# Designing a minibinder against a Pseudomonas FCP1 homology domain

The target is an FCP1 homology domain-containing protein from Pseudomonas: MIIFLDIDGVLHPLFPRRDRPPSESEPLAYLPRFSAVLRDFPSTKVVISSTWRVRRTLDELRSLFPQDLQSQIIGATPSFPDSRRPGGREAEAMSWLDSHPEHKSWIALDDCAVCWFSMSKLIFCNDGFRSEEDAQLRCALSYELLDS

The starting design is a 66-residue minibinder: MDREYYEIYRDFEFLLEAFDPEEAMERMREKYPDLTLDDVIEIVEFFHIFGQLDDEEVEDILRAYQ

Co-folded model of the target and the binder:
């Protein structure tokens, strides 16, 4: 299973949030929760679909993650000029899958719902990967294991 | 706090990905005519602290918004 992963609005809030504990207003504040999912589903791979990929190499993106999980971070989507248009991130993700035919099943973890058309594949993040998003992702990954 | 606030930060992020600072800020002014320089300073400082922007990018954006 491939997770197309956004960073801003997923691994930390997109904007300053005074309605959340201060510990959740730090860079990558939600990364420990996401990391726990990757540890529980070690066959899952991550492809970065974030604006962070525009100015960073794959090795730099991997270094954001705990060392034991870096091998699960296998790529980044191509950057198209229309990424924000309806379905724009899905188009980038489908281009990545077209060049990696060994990978067939996917989900997206993103706070930009308009960027995706395949709503059944999107786990919408409400400005952070919190307990509700965690439960939805674990449900989707568990279902994929049963189908494979 | 505010869903409009979230939309401003999201547009800011995506426009800077898609366009150079001068065009991105022109589009921000058109969509958010009430957005002040102080508002933009707050946004870029947040993105700077969170690692999205380096010092040079912050300077370029602030110059373009004036």

The site on the target includes a loop bearing Leu14, Phe15 and Pro16, a helix bearing Thr51 and Trp52, and charged residues such as Asp8, Asp111, Arg84 and Arg89. The binder meets it mainly with helix 1, helix 3 and the loop after helix 3.

All structures and binding outcomes here are computed predictions, not experimental observations. Each trial changes the parent sequence, meaning the best design so far, and is judged against it. Its changes are kept only if it improves on that sequence.

## The middle of helix 1

Problem: Relative to the parent sequence, is the phenylalanine 14 to lysine variant predicted to bind more tightly or more loosely?

Solution: More loosely. The binder's Phe14 rests against the target's Thr51, Arg84, Arg89, Cys112 and Cys115, while the lysine variant cannot be placed reliably. A ring suits cysteines and the flat faces of arginines, whereas a positive charge is probably repelled here.

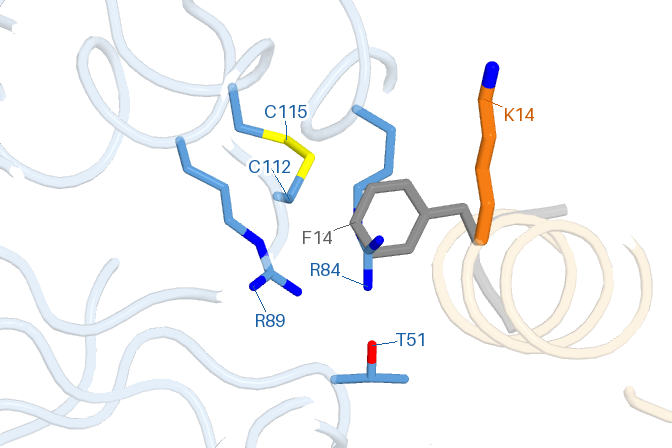
Phenylalanine 14 to lysine near target Arg84, Arg89, Cys112 and Cys115, with the old side chain gray, the new one orange and target residues blue. The close-ups each come from a single predicted structure, whose polar contacts are dashed; the text follows the consensus of the predictions, so the two can differ.

Problem: Does arginine 10 to lysine, with glutamate 13 to glutamine, improve predicted binding?

Solution: No, it is roughly neutral. The binder's Lys10 keeps arginine's contact with target Leu14 and adds salt bridges to Asp6 and Asp111, but approaches the like-charged Arg89. The binder's Gln13 retains the hydrogen bond to target Thr51 and replaces repulsion from Asp8 with a hydrogen bond. These apparent gains yield no net benefit.

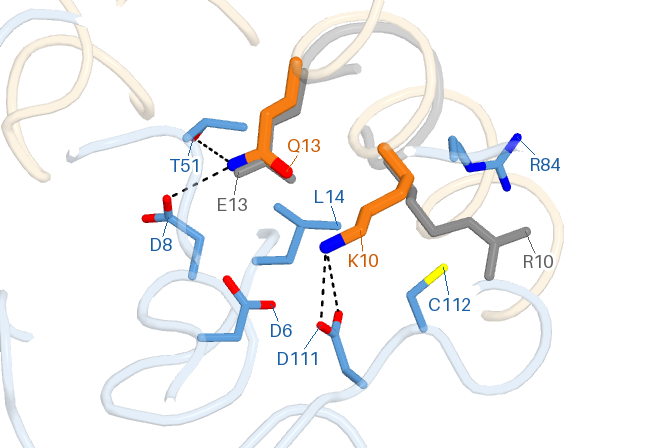
Arginine 10 to lysine and glutamate 13 to glutamine, with target Asp6, Asp8, Thr51 and Asp111.

## Helix 3 and the loop beyond it

Problem: What is the expected outcome of phenylalanine 47 to isoleucine?

Solution: Probably unchanged binding. The binder's Phe47 only grazes target Leu14, and isoleucine makes no lasting contact, so there seems little to lose.

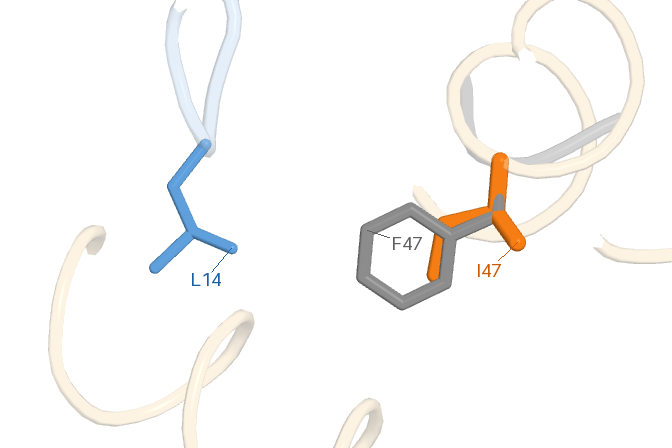
Phenylalanine 47 to isoleucine beside target Leu14.

Problem: Would phenylalanine 47 to tyrosine, with glutamine 52 to methionine, be a step backward?

Solution: Yes, predicted binding worsens. The binder's loop residue Gln52 hydrogen-bonds to target Asp8 and leans on Trp52. Methionine cannot make that bond, and tyrosine adds a hydroxyl at the interface's fringe. With no dependable model of this complex, neither change can be singled out.

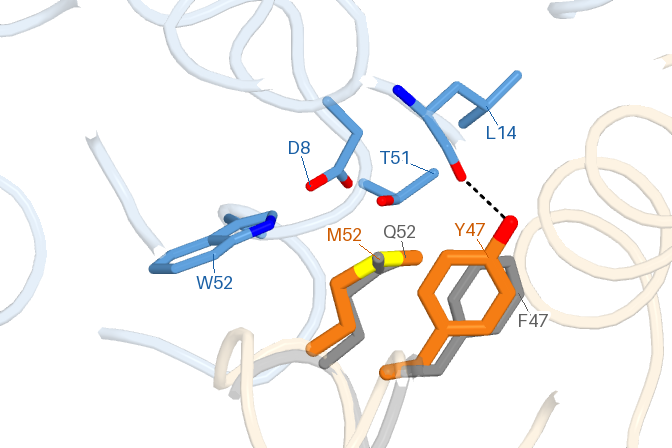
Glutamine 52 to methionine and phenylalanine 47 to tyrosine, with target Asp8, Leu14, Thr51 and Trp52.

Problem: Can you say whether aspartate 11 to asparagine, with phenylalanine 50 to arginine, raises predicted binding?

Solution: It doesn't; it lowers it. The variant's placement is uncertain. In the parent sequence, Asp11 has no stable contact, while Phe50 nestles among target His12, Ser25, Glu26 and Pro27. Trading that ring for a flexible, charged chain is the likelier cause.

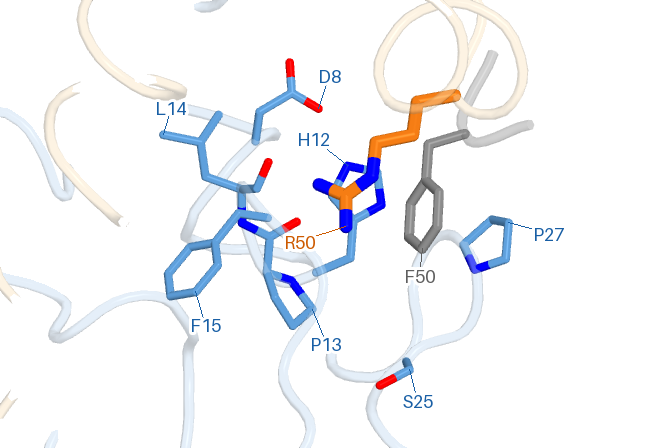
Phenylalanine 50 to arginine, overlaid on the earlier design's pose, near target His12, Ser25 and Pro27.

Problem: Is a variant with phenylalanine 46 to isoleucine and glutamine 52 to arginine modelled as a tighter or a looser binder?

Solution: Neither; it about matches the parent sequence. The binder's Ile46 still touches target Phe15 and Pro16 but no longer reaches Leu14. Its Arg52 turns the hydrogen bond with target Asp8 into a salt bridge. Loss and gain may cancel.

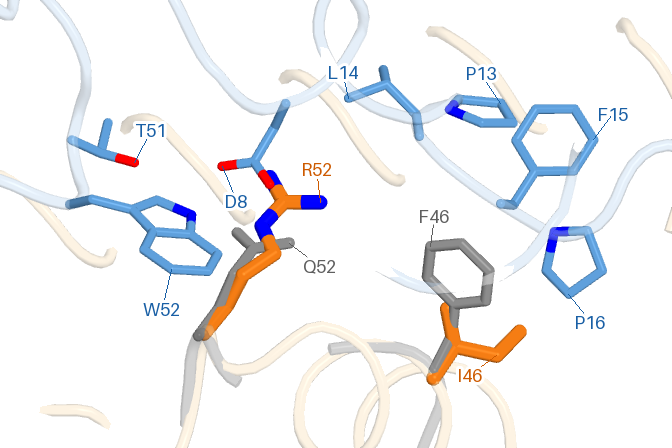
Glutamine 52 to arginine and phenylalanine 46 to isoleucine, with target Asp8, Leu14, Phe15, Pro16 and Trp52.

## Along helix 1 and out to the edges

Problem: Does tyrosine 5 to leucine, with phenylalanine 47 to leucine, improve predicted binding?

Solution: No, it makes little difference. The binder's Leu5 lies against target Phe15 as tyrosine does, suggesting that a nonpolar surface suffices. Its Leu47 gives up only a marginal contact with target Leu14.

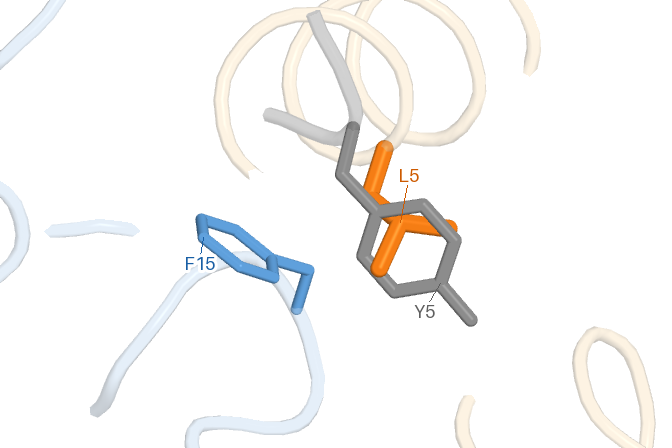
Tyrosine 5 to leucine beside target Phe15.

Problem: What outcome is expected from arginine 10 to lysine together with glutamate 13 to arginine?

Solution: Probably greatly diminished binding. No trustworthy arrangement emerges. Lys10 is tolerated alongside Gln13 in the earlier trial, so suspicion falls on the binder's Arg13. It replaces a hydrogen-bond partner of target Thr51 with a bulky positive group, in a site already rich in arginines.

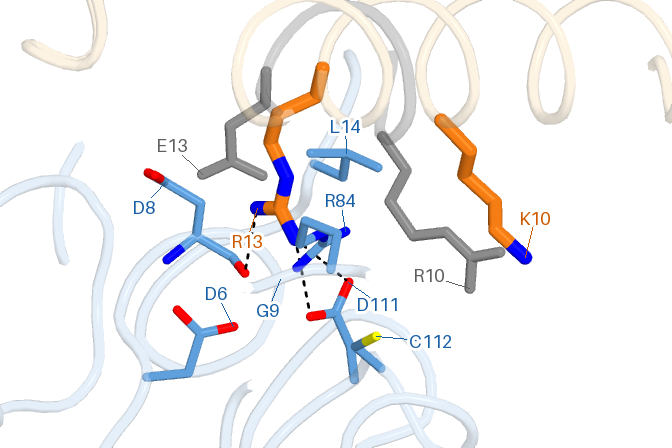
Glutamate 13 to arginine and arginine 10 to lysine, with target Asp6, Asp8, Arg84 and Asp111.

Problem: Would tyrosine 9 to serine set this binder back?

Solution: Yes, predicted binding worsens. The binder's Tyr9 covers target Leu14, Phe15 and Pro16, and the serine variant has no reliable fit. Serine is probably too short to cover this nonpolar patch.

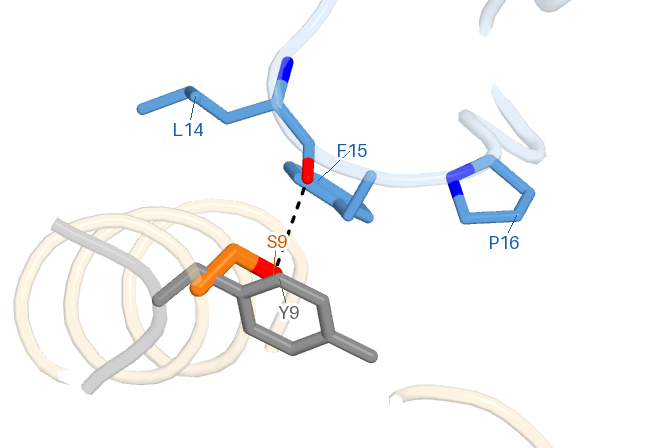
Tyrosine 9 to serine beside target Leu14, Phe15 and Pro16.

Problem: Can you say whether phenylalanine 47 to valine, with glutamate 57 to glutamine, raises predicted binding?

Solution: It doesn't; binding is flat. The binder's Val47 falls short of the target, and in helix 4 its Gln57 gives up the salt bridge to target Arg55. That bridge may be worth little, or new polar contacts elsewhere, including binder Glu13 with target Arg89, may compensate.

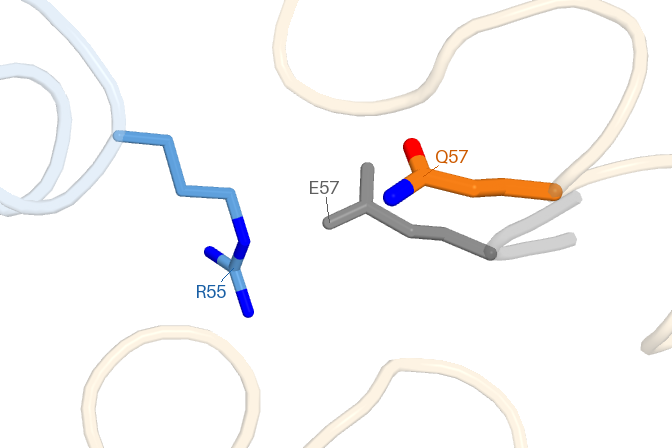
Glutamate 57 to glutamine near target Arg55.

Problem: Is the tyrosine 9 to arginine variant predicted to bind more tightly or more loosely?

Solution: Neither; predicted affinity is about the same. The binder's Arg9 loses target Pro16 but still lies along Leu14 and Phe15, and it hydrogen-bonds to the Leu14 backbone. Together with the serine result, this suggests the position needs reach more than a ring.

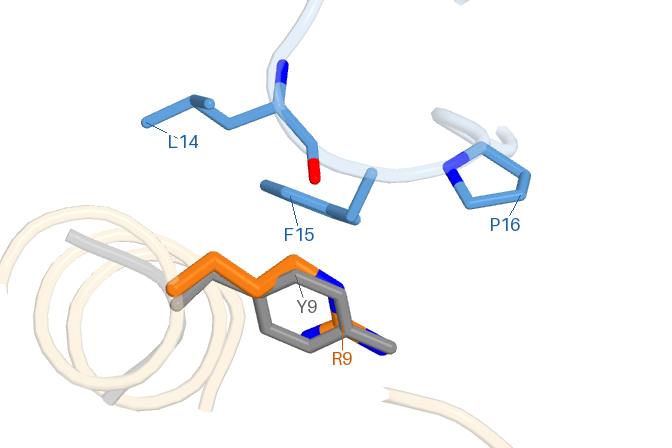
Tyrosine 9 to arginine beside target Leu14, Phe15 and Pro16.

## Around the target's loops and Trp52

Problem: Does phenylalanine 46 to tyrosine, with glycine 51 to glutamine, improve predicted binding?

Solution: Yes, and both changes join the parent sequence. The binder's Tyr46 keeps the ring's contacts with target Leu14, Phe15 and Pro16 and adds hydrogen bonds to the backbone of Pro13 and Phe15. Its Gln51 preserves glycine's backbone hydrogen bond to target Arg56 and now touches Trp52. Either addition could account for the gain.

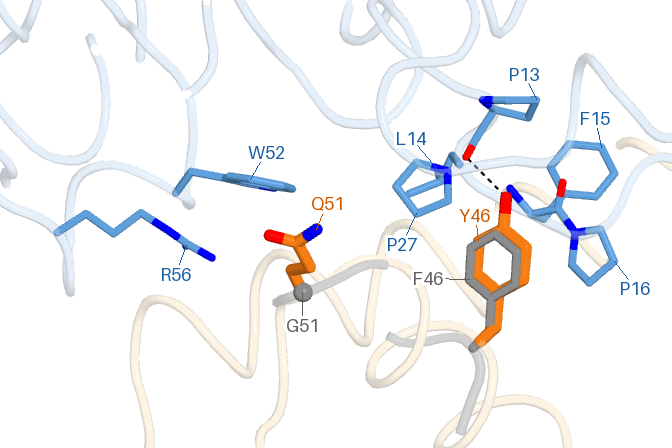
Phenylalanine 46 to tyrosine and glycine 51 to glutamine, with target Pro13, Phe15, Trp52 and Arg56.

Problem: What is the expected outcome of tyrosine 6 to arginine with glutamine 52 to leucine?

Solution: Probably improved binding, so both are kept. The binder's Leu52 trades glutamine's hydrogen bonds for nonpolar contact with target Thr51 and Trp52, which may suit a compact, branched side chain. In helix 1, Arg6 retains target Phe15 but loses Leu14 and the hydrogen bonds to Asp111, and it sits near the like-charged Arg17. The contacts alone do not explain the gain well.

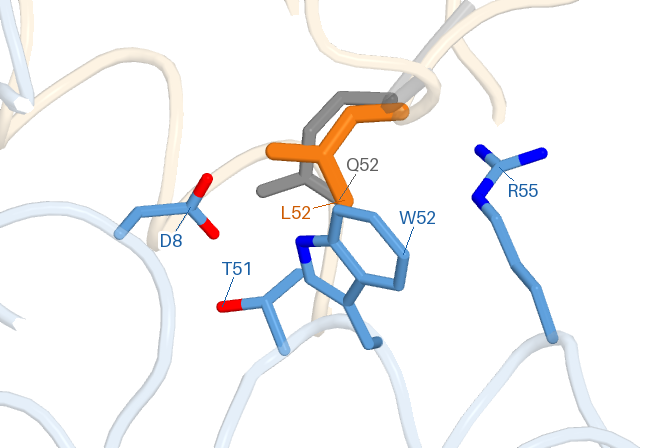
Glutamine 52 to leucine, with target Asp8, Thr51, Trp52 and Arg55.

Problem: Would isoleucine 49 to tyrosine be a step backward?

Solution: No, it is a predicted step forward, and it is kept. In helix 3, the binder's Ile49 touches only target Pro27. Tyrosine holds that contact, extends over Glu26 and hydrogen-bonds to it. A longer ring with a polar tip seems to suit this partly nonpolar, partly charged loop.

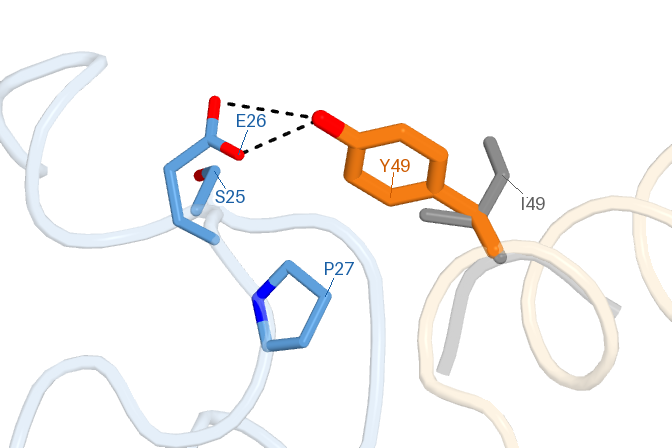
Isoleucine 49 to tyrosine beside target Ser25, Glu26 and Pro27.

Problem: Can you say whether arginine 6 to asparagine, with phenylalanine 50 to threonine, raises predicted binding?

Solution: It doesn't; it lowers it. The binder's Asn6 still touches target Phe15, but Thr50 reaches only His12, abandoning Ser25, Glu26 and Pro27. The binder's Tyr46 and Tyr49 also lose hydrogen bonds to target Phe15 and Glu26, respectively. The missing ring is the likelier cause, perhaps because it steadies its neighbors.

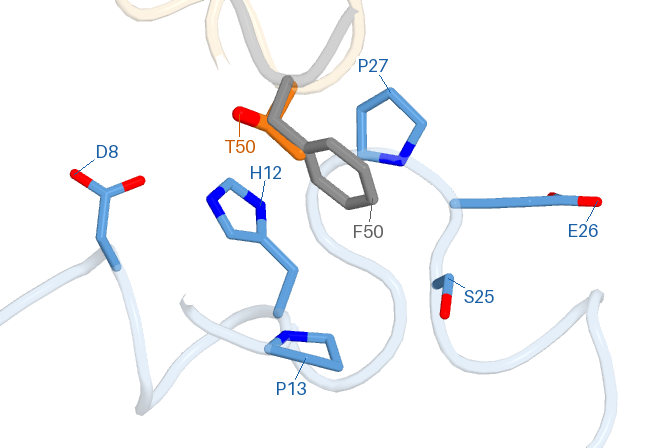
Phenylalanine 50 to threonine, with target His12, Ser25, Glu26 and Pro27.

## Beside the target's aspartates

Problem: Is a variant with arginine 10 to glutamine and glutamine 51 to glycine modelled as a tighter or a looser binder?

Solution: Neither; it is about level with the parent sequence. The binder's Arg10 by now touches target Cys112 and forms a salt bridge with Asp111, while Gln10 keeps only the Leu14 contact. Its Gly51 loses target Pro27 and Trp52 but retains the backbone bond to Arg56. Neither side chain appears essential, which hints that Tyr46 supplies more of the earlier paired gain.

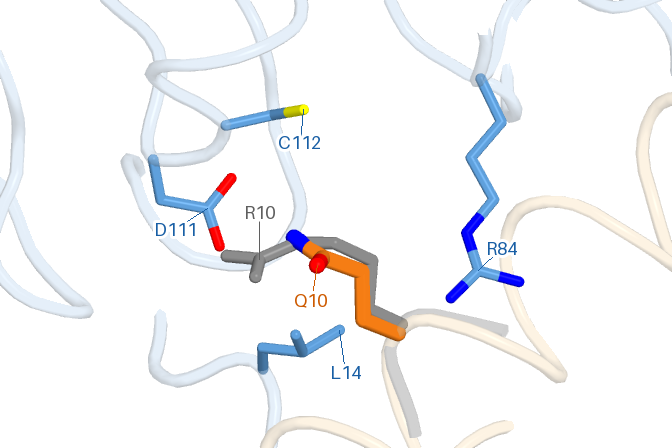
Arginine 10 to glutamine, with target Leu14, Arg84, Asp111 and Cys112.

Problem: Does glutamate 13 to lysine improve predicted binding?

Solution: No, it makes it much worse. The binder's Glu13 hydrogen-bonds to target Thr51 despite lying near the like-charged Asp6 and Asp8. Lysine gains a salt bridge with Asp8 but loses Thr51 and approaches the positive Arg89, and the binder's Arg10, Phe14 and Leu16 shed contacts too. Given the glutamine and arginine variants, this position probably wants an uncharged or acidic hydrogen-bonding group.

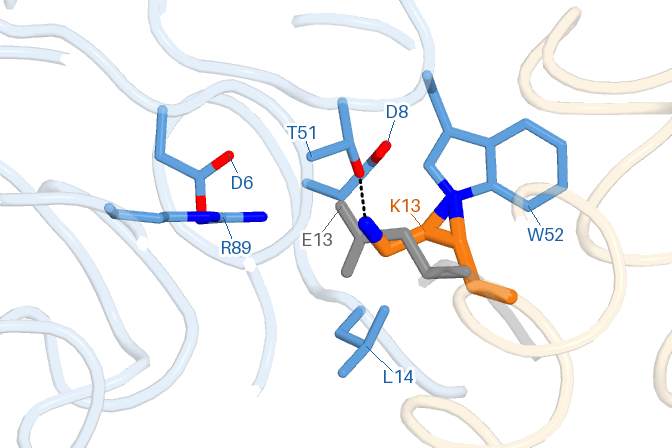
Glutamate 13 to lysine, with target Asp6, Asp8, Thr51 and Arg89.

## The whole interface

The best design overall has this sequence: MDREYREIYRDFEFLLEAFDPEEAMERMREKYPDLTLDDVIEIVEYFHYFQLLDDEEVEDILRAYQ

It carries tyrosine 6 to arginine, phenylalanine 46 to tyrosine, isoleucine 49 to tyrosine, glycine 51 to glutamine and glutamine 52 to leucine. It is predicted to bind far better than the starting design, with a confidently modelled interface.

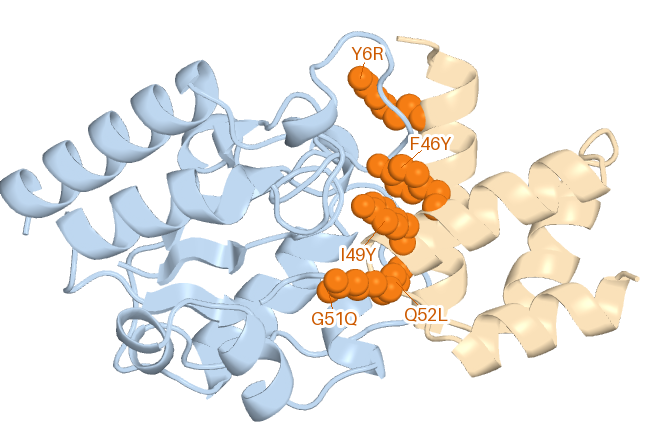
The final complex, with the target pale blue, the binder pale orange and side chains that differ from the start as orange spheres.

On binder helix 1, the predictions favor a large side chain at position 9 over target Leu14 and Phe15, glutamate or glutamine at 13 facing Thr51, and phenylalanine at 14 among the target's arginines and cysteines.

On helix 3, they favor tyrosine at 49 and, on evidence from paired changes, tyrosine at 46 and phenylalanine at 50. These rings cover the target's loops, and the tyrosines add hydrogen bonds. Leucine at binder position 52, against target Thr51 and Trp52, is favored in combination with Arg6. Binder positions 5, 10, 51 and 57 look more forgiving, and 47 accepts aliphatic side chains.

The predictions argue against shrinking binder position 9, removing the ring at 50, or placing a positive charge at 13 or 14, even when a nearby target aspartate offers a salt bridge.